# A nanobody against the loops of a HicB family protein

The binder covers a surface made mostly of loops, where an acidic stretch lies beside a nonpolar patch of phenylalanine and proline. The target is a predicted nuclease of the RNase H fold, HicB family, from Alphaproteobacteria, and the sequence may represent one domain. All binding outcomes and structures here come from computation, and none has been measured.

Target sequence: MVTAYYPAIVERAGAGYSVFFPDLPGCTSAGATLQEAARAAEAALNGHLISIVEAGEALPDPSEMDDLERDPEIDEVARILVRGEYPGRSVDINVTTEE

Starting nanobody: QVQLVESGGGLVQAEGSLRLSCLVSGDISKNPILGWYRQAPGKQREFVARIYAGGYTGYADSVRGRFTISKDNSKKTLYLQMGSLQPEDTAVYYCRLVSGGEYWGQGTQVTVSS

Predicted starting complex, target first:
Amino acid sequence: MVTAYYPAIVERAGAGYSVFFPDLPGCTSAGATLQEAARAAEAALNGHLISIVEAGEALPDPSEMDDLERDPEIDEVARILVRGEYPGRSVDINVTTEE
Amino acid sequence: QVQLVESGGGLVQAEGSLRLSCLVSGDISKNPILGWYRQAPGKQREFVARIYAGGYTGYADSVRGRFTISKDNSKKTLYLQMGSLQPEDTAVYYCRLVSGGEYWGQGTQVTVSS
């Protein structure tokens, strides 16, 4: 198993929270509490990364959290680094640590 | 200097389609946020869609499922594909960039006739 960390943005969504990954289109989660939303984000990330690897696609490079712009029109309550795990495949892995 | 130039606006019949373009030039931060806004006469400018550098997108409820935001980094161009257009989509459409600050284009007129 290979580990990667992706930044996620937590925003207020009605009575709860939603989480999205700026680097991963379609990878989102939600929860009634911040802890629930964060826990769901970990599961969503793991599933999303596994799907990319199993499809034989290259993983997007994670953005550095300090490099992400803040859009004041988003009701952002937190930024978190979320740990993802996926099966390693040396032929299909194209990891860039600098962006 | 950062510049944003919109194009692709025009007159289209209801239920029609149109694609807007926004050419981005100048010194841009590493992970910019790009978006489209619109303003109808006598109304406040409203959010339409945004896209992050890594590809995540967000849409206003009024356009979700009908409009698609995308970008081509090699051409430094932001797109808005608009489908199922209705007269209430009539507005001036503006390109927006968040890159160490907020920047706006001059706008392009979209008119949807019934």
């Amino acid at each position: 198993m290979v580990t990667a960390y992706y930044p996620a943005i937590v925003e207020r969504a009605g009575a709860g929270y939603s989480v999205f990954f700026p680097d991963l289109p379609g990878c989102t989660s939600a929860g009634a509490t911040l802890q629930e939303a964060a826990r769901a984000a970990e599961a969503a990330l793991n599933g999303h990364l596994i799907s990319i690897v199993e499809a034989g696609e290259a993983l997007p490079d994670p953005s550095e959290m300090d490099d992400l712009e803040r859009d004041p029109e988003i009701d952002e309550v937190a930024r978190i680094l979320v740990r993802g795990e996926y099966p390693g495949r040396s032929v299909d892995i194209n990891v860039t640590t600098e962006e | 200097q950062v510049q944003l130039v919109e194009s692709g606006g025009g007159l289209v019949q209801a239920e029609g389609s149109l694609r807007l373009s926004c050419l981005v030039s100048g010194d841009i931060s590493k992970n910019p946020i790009l978006g489209w806004y619109r303003q109808a006469p006598g109304k406040q400018r409203e959010f339409v869609a945004r896209i992050y550098a890594g590809g995540y997108t967000g849409y206003a409820d009024s356009v979700r499922g009908r409009f698609t935001i995308s970008k081509d980094n090699s051409k430094k161009t932001l797109y808005l594909q608009m489908g199922s257009l209705q007269p209430e989509d009539t507005a001036v459409y503006y390109c927006r960039l968040v890159s160490g600050g907020e920047y706006w284009g001059q706008g392009t007129q979209v008119t949807v006739s019934s």

Residues are numbered sequentially along each chain, not by an antibody scheme. All substitutions are in the binder, whose binding loops are CDR1, CDR2 and CDR3. Each variant is made from and compared with the baseline, the best design so far, and is carried forward only where stated.

## The acidic loop and its neighbours

What happens with p.Arg96Lys in CDR3?

Result: The substitution is predicted to be neutral, so Arg96 stays. Lysine keeps the positive charge and the salt bridge to target Asp71. Nearby contacts shift: binder Arg50 loses its own bridge to that aspartate and binder Tyr37 its hydrogen bond to target Glu73, while binder Glu102 gains contact with target Pro72.

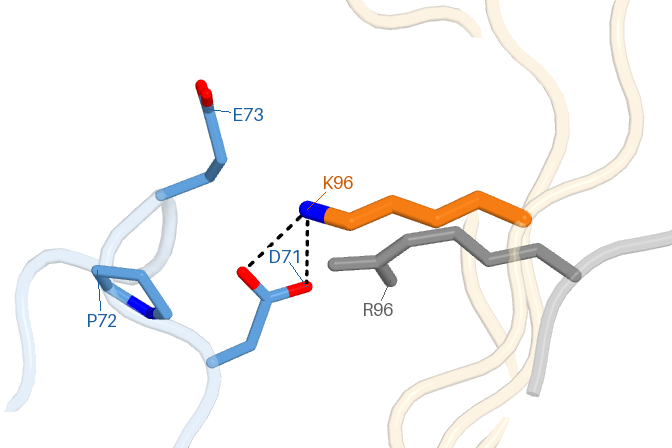
The p.Arg96Lys site, with the old side chain gray, the new one orange, and target Asp71, Pro72 and Glu73 blue. Dashes in these pictures mark polar contacts in a single prediction; the text follows the consensus of the predictions, so the two can differ.

How does p.Val98Ser in CDR3 fare?

Result: It is predicted to be deleterious. Valine rests against target Glu69, whereas the serine variant cannot be placed reliably. A small polar group may be a poor partner for the nonpolar stem of glutamate.

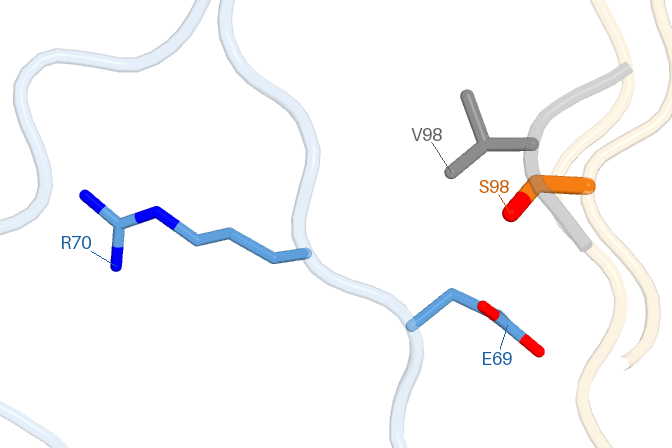
Substitution p.Val98Ser beside target Glu69 and Arg70.

What does p.Asn31Ala do in CDR1?

Result: A deleterious effect is predicted. Asparagine hydrogen-bonds to target Ser63 and the backbone of target Asp67, and touches target Leu68. The variant's binding position is uncertain, plausibly because a methyl side chain can make neither bond.

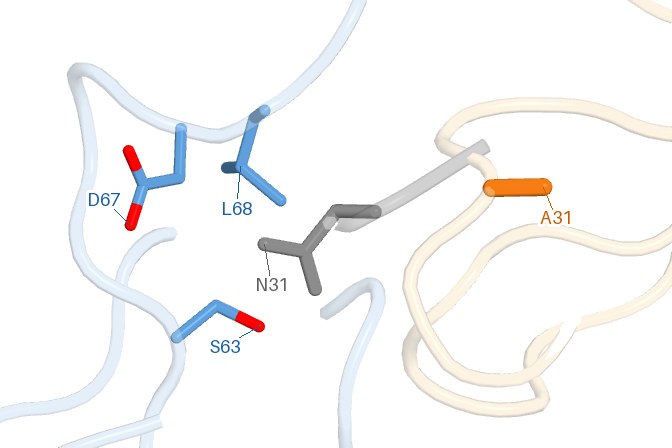
Substitution p.Asn31Ala, overlaid on the baseline pose, with target Ser63, Asp67 and Leu68.

## Across the nonpolar patch and the acidic loop

What follows from p.Tyr52Asn in CDR2?

Result: The variant is predicted to be strongly deleterious. The tyrosine ring lies against target Ile9, Phe20, Pro22 and Ile74, and with asparagine no dependable complex emerges. A short amide probably cannot cover this broad nonpolar surface.

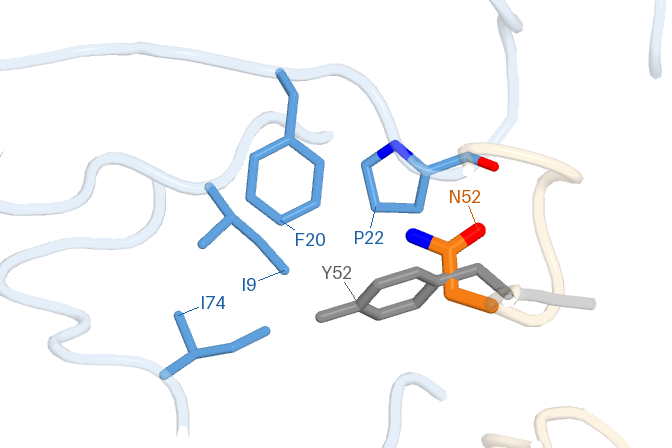
Substitution p.Tyr52Asn, overlaid on the baseline pose, with target Ile9, Phe20, Pro22 and Ile74.

What if p.Ile33Arg in CDR1 accompanies p.Val98Asn in CDR3?

Result: Together they are predicted to be strongly deleterious. Both original side chains touch target Glu69, and the isoleucine also meets target Asp71. The variant has no clear placement. Lost nonpolar packing may outweigh any attraction between arginine and the acidic loop, but the two effects cannot be separated.

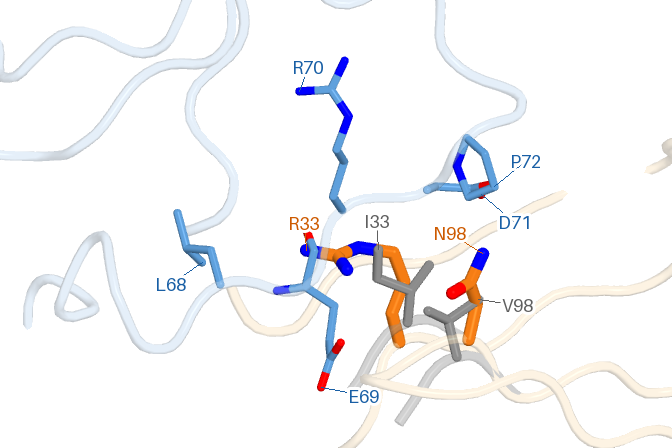
Substitutions p.Ile33Arg and p.Val98Asn, overlaid on the baseline pose, along target Leu68 to Pro72.

How do p.Tyr52Asp in CDR2 and p.Gly100His in CDR3 combine?

Result: The prediction is strongly deleterious. In the baseline, tyrosine covers the nonpolar patch and the glycine backbone hydrogen-bonds to target Glu69; the variant's contacts are unresolved. Putting a charge on the patch is a likely cost, though histidine may contribute too.

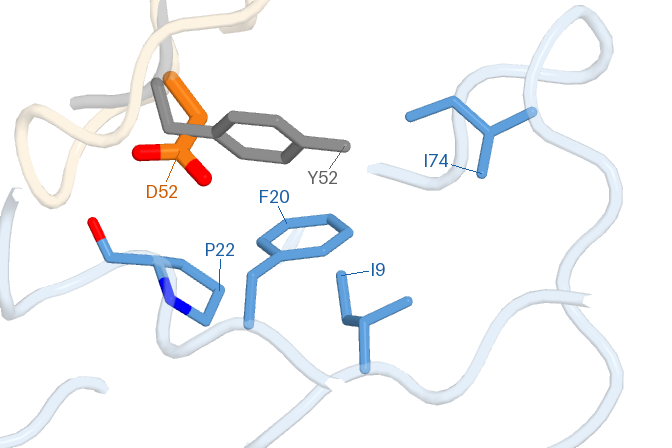
Substitution p.Tyr52Asp, overlaid on the baseline pose, with target Ile9, Phe20, Pro22 and Ile74.

## The edges of the site

What is the effect of p.Gly58Arg in CDR2?

Result: It is predicted to be strongly beneficial and enters the baseline. Glycine makes no steady contact, whereas arginine reaches a target strand and forms a salt bridge with Glu11 there. This charge pair appears to outweigh the contacts that binder Tyr52 loses with target Ile9 and Ile74.

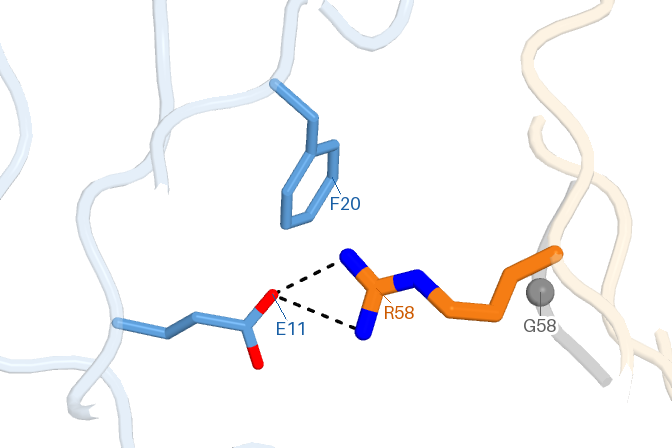
Substitution p.Gly58Arg with target Glu11 and Phe20.

What about p.Lys30Arg in CDR1 with p.Tyr52Asp in CDR2?

Result: This pair is predicted to be strongly deleterious. The baseline lysine forms a salt bridge with target Asp67, and the tyrosine touches target Phe20 and Pro22. The variant yields no trustworthy arrangement. Since arginine preserves the charge, losing the ring is the likelier cause, although neither substitution is tested alone.

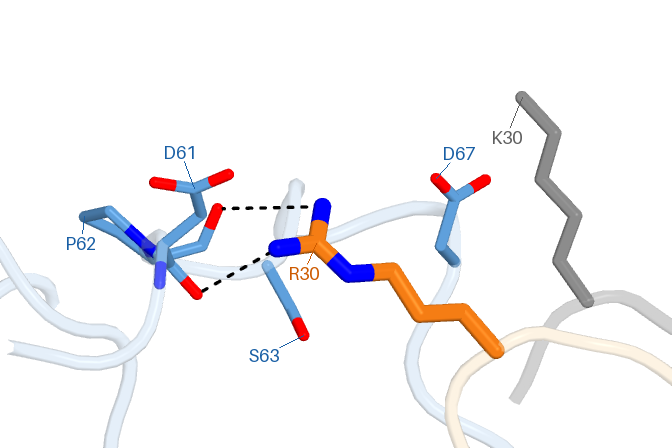
Substitution p.Lys30Arg near target Asp61, Pro62, Ser63 and Asp67.

## Around target Asp71 and Pro22

How does the binder respond to p.Arg50His in CDR2 with p.Val98Ile in CDR3?

Result: The combination is predicted to be beneficial, and both join Arg58 in the baseline. Histidine replaces arginine's salt bridge to target Asp71 with a hydrogen bond, and touches target Glu73 instead of Ile74. Isoleucine keeps valine's contact with target Glu69 and, being larger, also reaches target Pro72.

Elsewhere, binder Tyr52 gains a hydrogen bond to target Asp71 and binder Phe47 meets target Glu73, while binder Lys30 and Arg96 lose salt bridges. A closer fit may compensate for the lost charge pairs, but neither substitution can take sole credit.

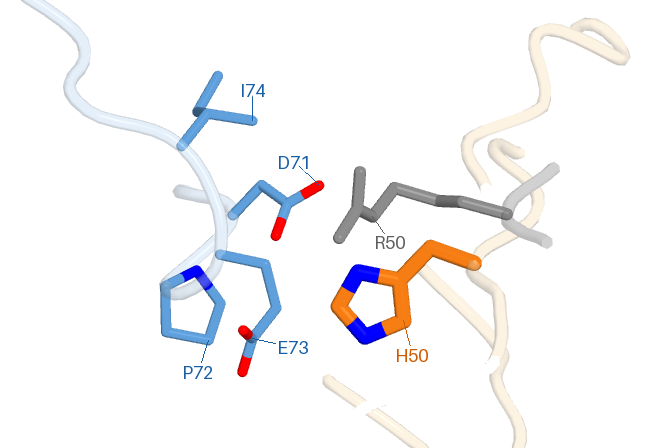
Substitution p.Arg50His beside target Asp71, Pro72, Glu73 and Ile74.

What does p.Gly54Tyr do in CDR2?

Result: A strongly deleterious effect is predicted. Glycine just brushes target Pro22, Asp23 and Pro25, and the tyrosine variant finds no convincing position. The ring may crowd the target, or the binder loop may need glycine's backbone flexibility.

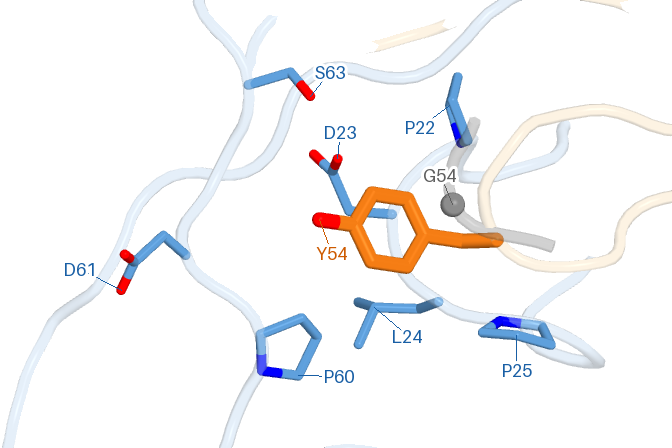
Substitution p.Gly54Tyr near target Pro22 to Pro25, Pro60, Asp61 and Ser63.

How does p.Ile33Leu in CDR1 compare?

Result: It is predicted to be strongly deleterious. Leucine retains isoleucine's contact with target Asp71 but loses target Glu69, even as binder His50 gains packing against target Asp71 and Pro72. Because the two side chains are isomers, the position of the branch probably matters.

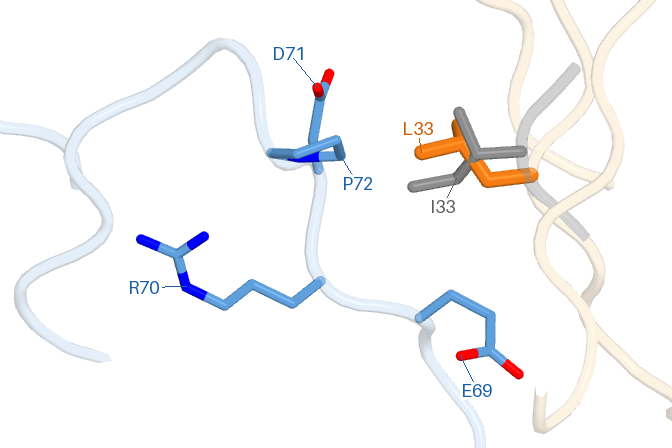
Substitution p.Ile33Leu along target Glu69 to Pro72.

## The CDR2 turn

What comes of p.Tyr56Val?

Result: This variant is predicted to be beneficial and becomes the baseline. Valine keeps tyrosine's contacts with target Phe20 and Pro22 and adds target Pro25. Binder His50 also gains packing against target Asp71, while binder Arg58 loses a contact with target Ile74. A compact, branched side chain seems to suit this part of the patch.

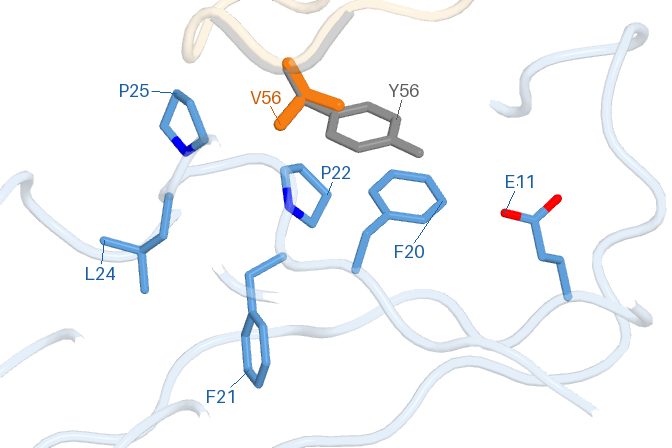
Substitution p.Tyr56Val with target Phe20, Pro22 and Pro25.

And p.Gly55Asp, next to it?

Result: The prediction is strongly deleterious. Glycine lightly touches target Pro22 and Pro25; with aspartate, the binding geometry is uncertain. Proline rings offer a carboxylate no partner, and the substitution could also strain the turn.

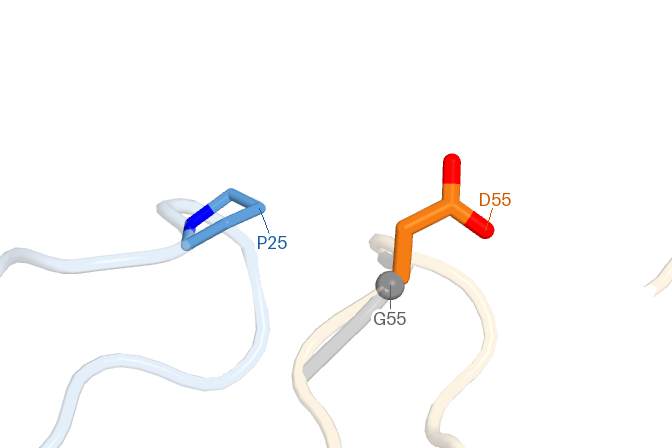
Substitution p.Gly55Asp beside target Pro25.

What happens when p.Gly54Met is paired with p.Val56Pro?

Result: They are predicted to be strongly deleterious. Methionine rests against target Asp23, replacing glycine's glancing contacts. Proline keeps target Pro22 and Pro25 but loses target Phe20. Among other shifts, binder Tyr52 loses its hydrogen bond to target Asp71 while binder Arg96 regains a salt bridge there. Either substitution could distort the turn.

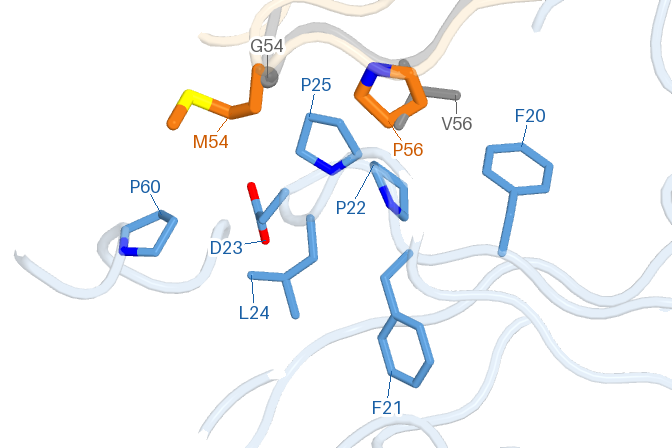
Substitutions p.Val56Pro and p.Gly54Met along target Phe20 to Pro25.

How does p.Gly54Tyr fare now that the binder carries Val56?

Result: Again it is predicted to be strongly deleterious. Glycine's light contact with target Pro22, Asp23 and Pro25 gives way to an unresolved complex. A smaller neighbour apparently does not help the turn accept tyrosine.

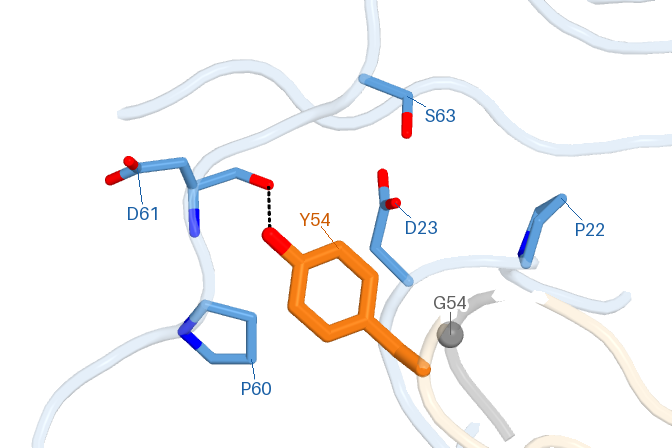
Substitution p.Gly54Tyr with target Pro22, Asp23, Pro60, Asp61 and Ser63.

## Contacts across the binding loops

What is the effect of p.Asn31Ser in CDR1 with p.Gly55Ser in CDR2?

Result: The pair is predicted to be strongly deleterious. In the baseline, asparagine hydrogen-bonds to target Ser63 and touches target Asp67 and Leu68, while glycine grazes target Pro22 and Pro25. The variant's contacts cannot be assigned. Serine may be too short at the first position, too restrictive at the second, or both.

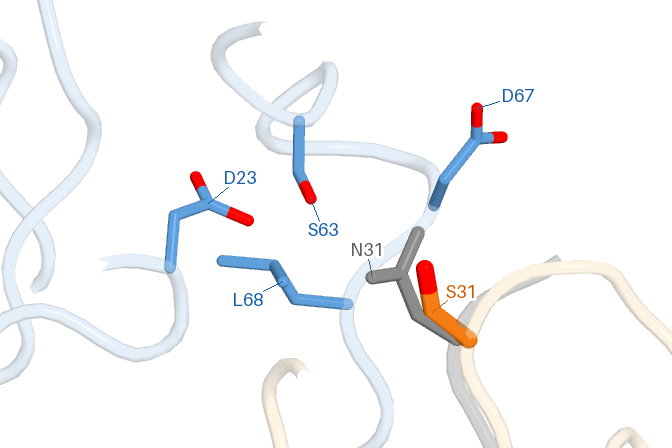
Substitution p.Asn31Ser, overlaid on the baseline pose, with target Asp23, Ser63, Asp67 and Leu68.

What does p.Gly100Lys do in CDR3?

Result: It is predicted to be neutral, and Gly100 stays. The hydrogen bond to target Glu69 comes from the backbone and survives the substitution. Lysine adds no salt bridge, and binder His50 loses its packing against target Asp71. Positive charge near an acidic loop seems insufficient by itself.

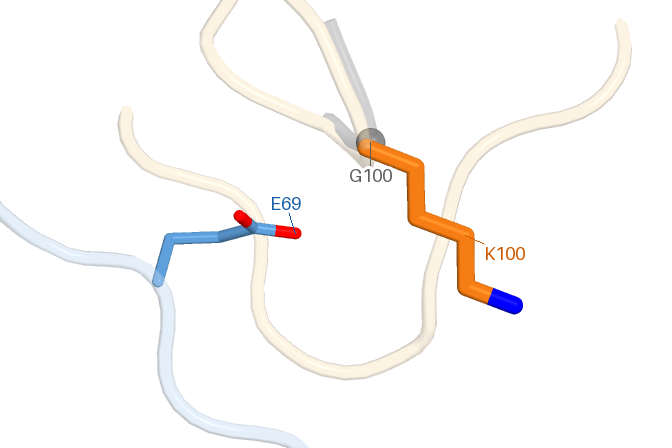
Substitution p.Gly100Lys beside target Glu69.

How do p.Ile33Leu in CDR1 and p.Gly54Ala in CDR2 behave together?

Result: A strongly deleterious outcome is predicted. Leucine again loses target Glu69, and alanine settles against target Asp23, which glycine only brushed. Binder Ser29 also loses its hydrogen bond to target Glu69, and binder Asn31 its contact with target Leu68. Leucine alone is costly on an earlier baseline, so alanine's share is unknown.

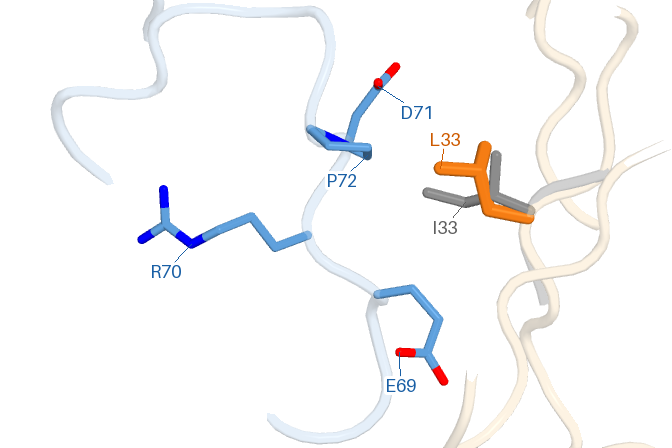
Substitution p.Ile33Leu with target Glu69, Arg70, Asp71 and Pro72.

## The whole interface

The best design carries p.Arg50His, p.Tyr56Val, p.Gly58Arg and p.Val98Ile. It is predicted to be far better than the start, and its interface is modelled with confidence.

Final nanobody: QVQLVESGGGLVQAEGSLRLSCLVSGDISKNPILGWYRQAPGKQREFVAHIYAGGVTRYADSVRGRFTISKDNSKKTLYLQMGSLQPEDTAVYYCRLISGGEYWGQGTQVTVSS

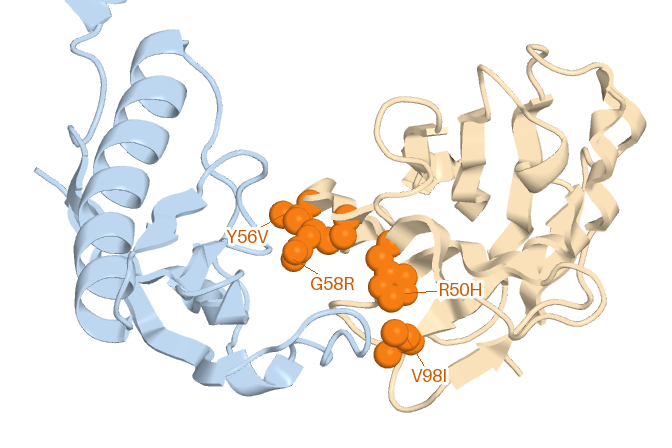
The final complex, with the target pale blue, the binder pale orange, and side chains that differ from the start as orange spheres.

On the nonpolar patch, the predictions favor binder Tyr52 against target Phe20 and a compact binder Val56 against target Phe20, Pro22 and Pro25. Beside the patch they favor a long, positive side chain at binder position 58, where arginine reaches target Glu11 and gives the largest predicted gain.

Along the acidic stretch, they favor shape and hydrogen bonding over simply adding positive charge. Binder Asn31 offers an amide to target Ser63, and the branched, nonpolar binder Ile33 and Ile98 lie against target Glu69. Binder His50, supported only in combination with Ile98, hydrogen-bonds to target Asp71. In the final model, binder Lys30 and Arg96 also form salt bridges with target Asp67 and Glu73, respectively.

In the binder, the predictions argue against small polar residues at positions 52 and 98, alanine at 31 and leucine at 33. They also favor keeping Gly54 and Gly55: every variant replacing either fares far worse, although only tyrosine at 54 and aspartate at 55 are tested alone.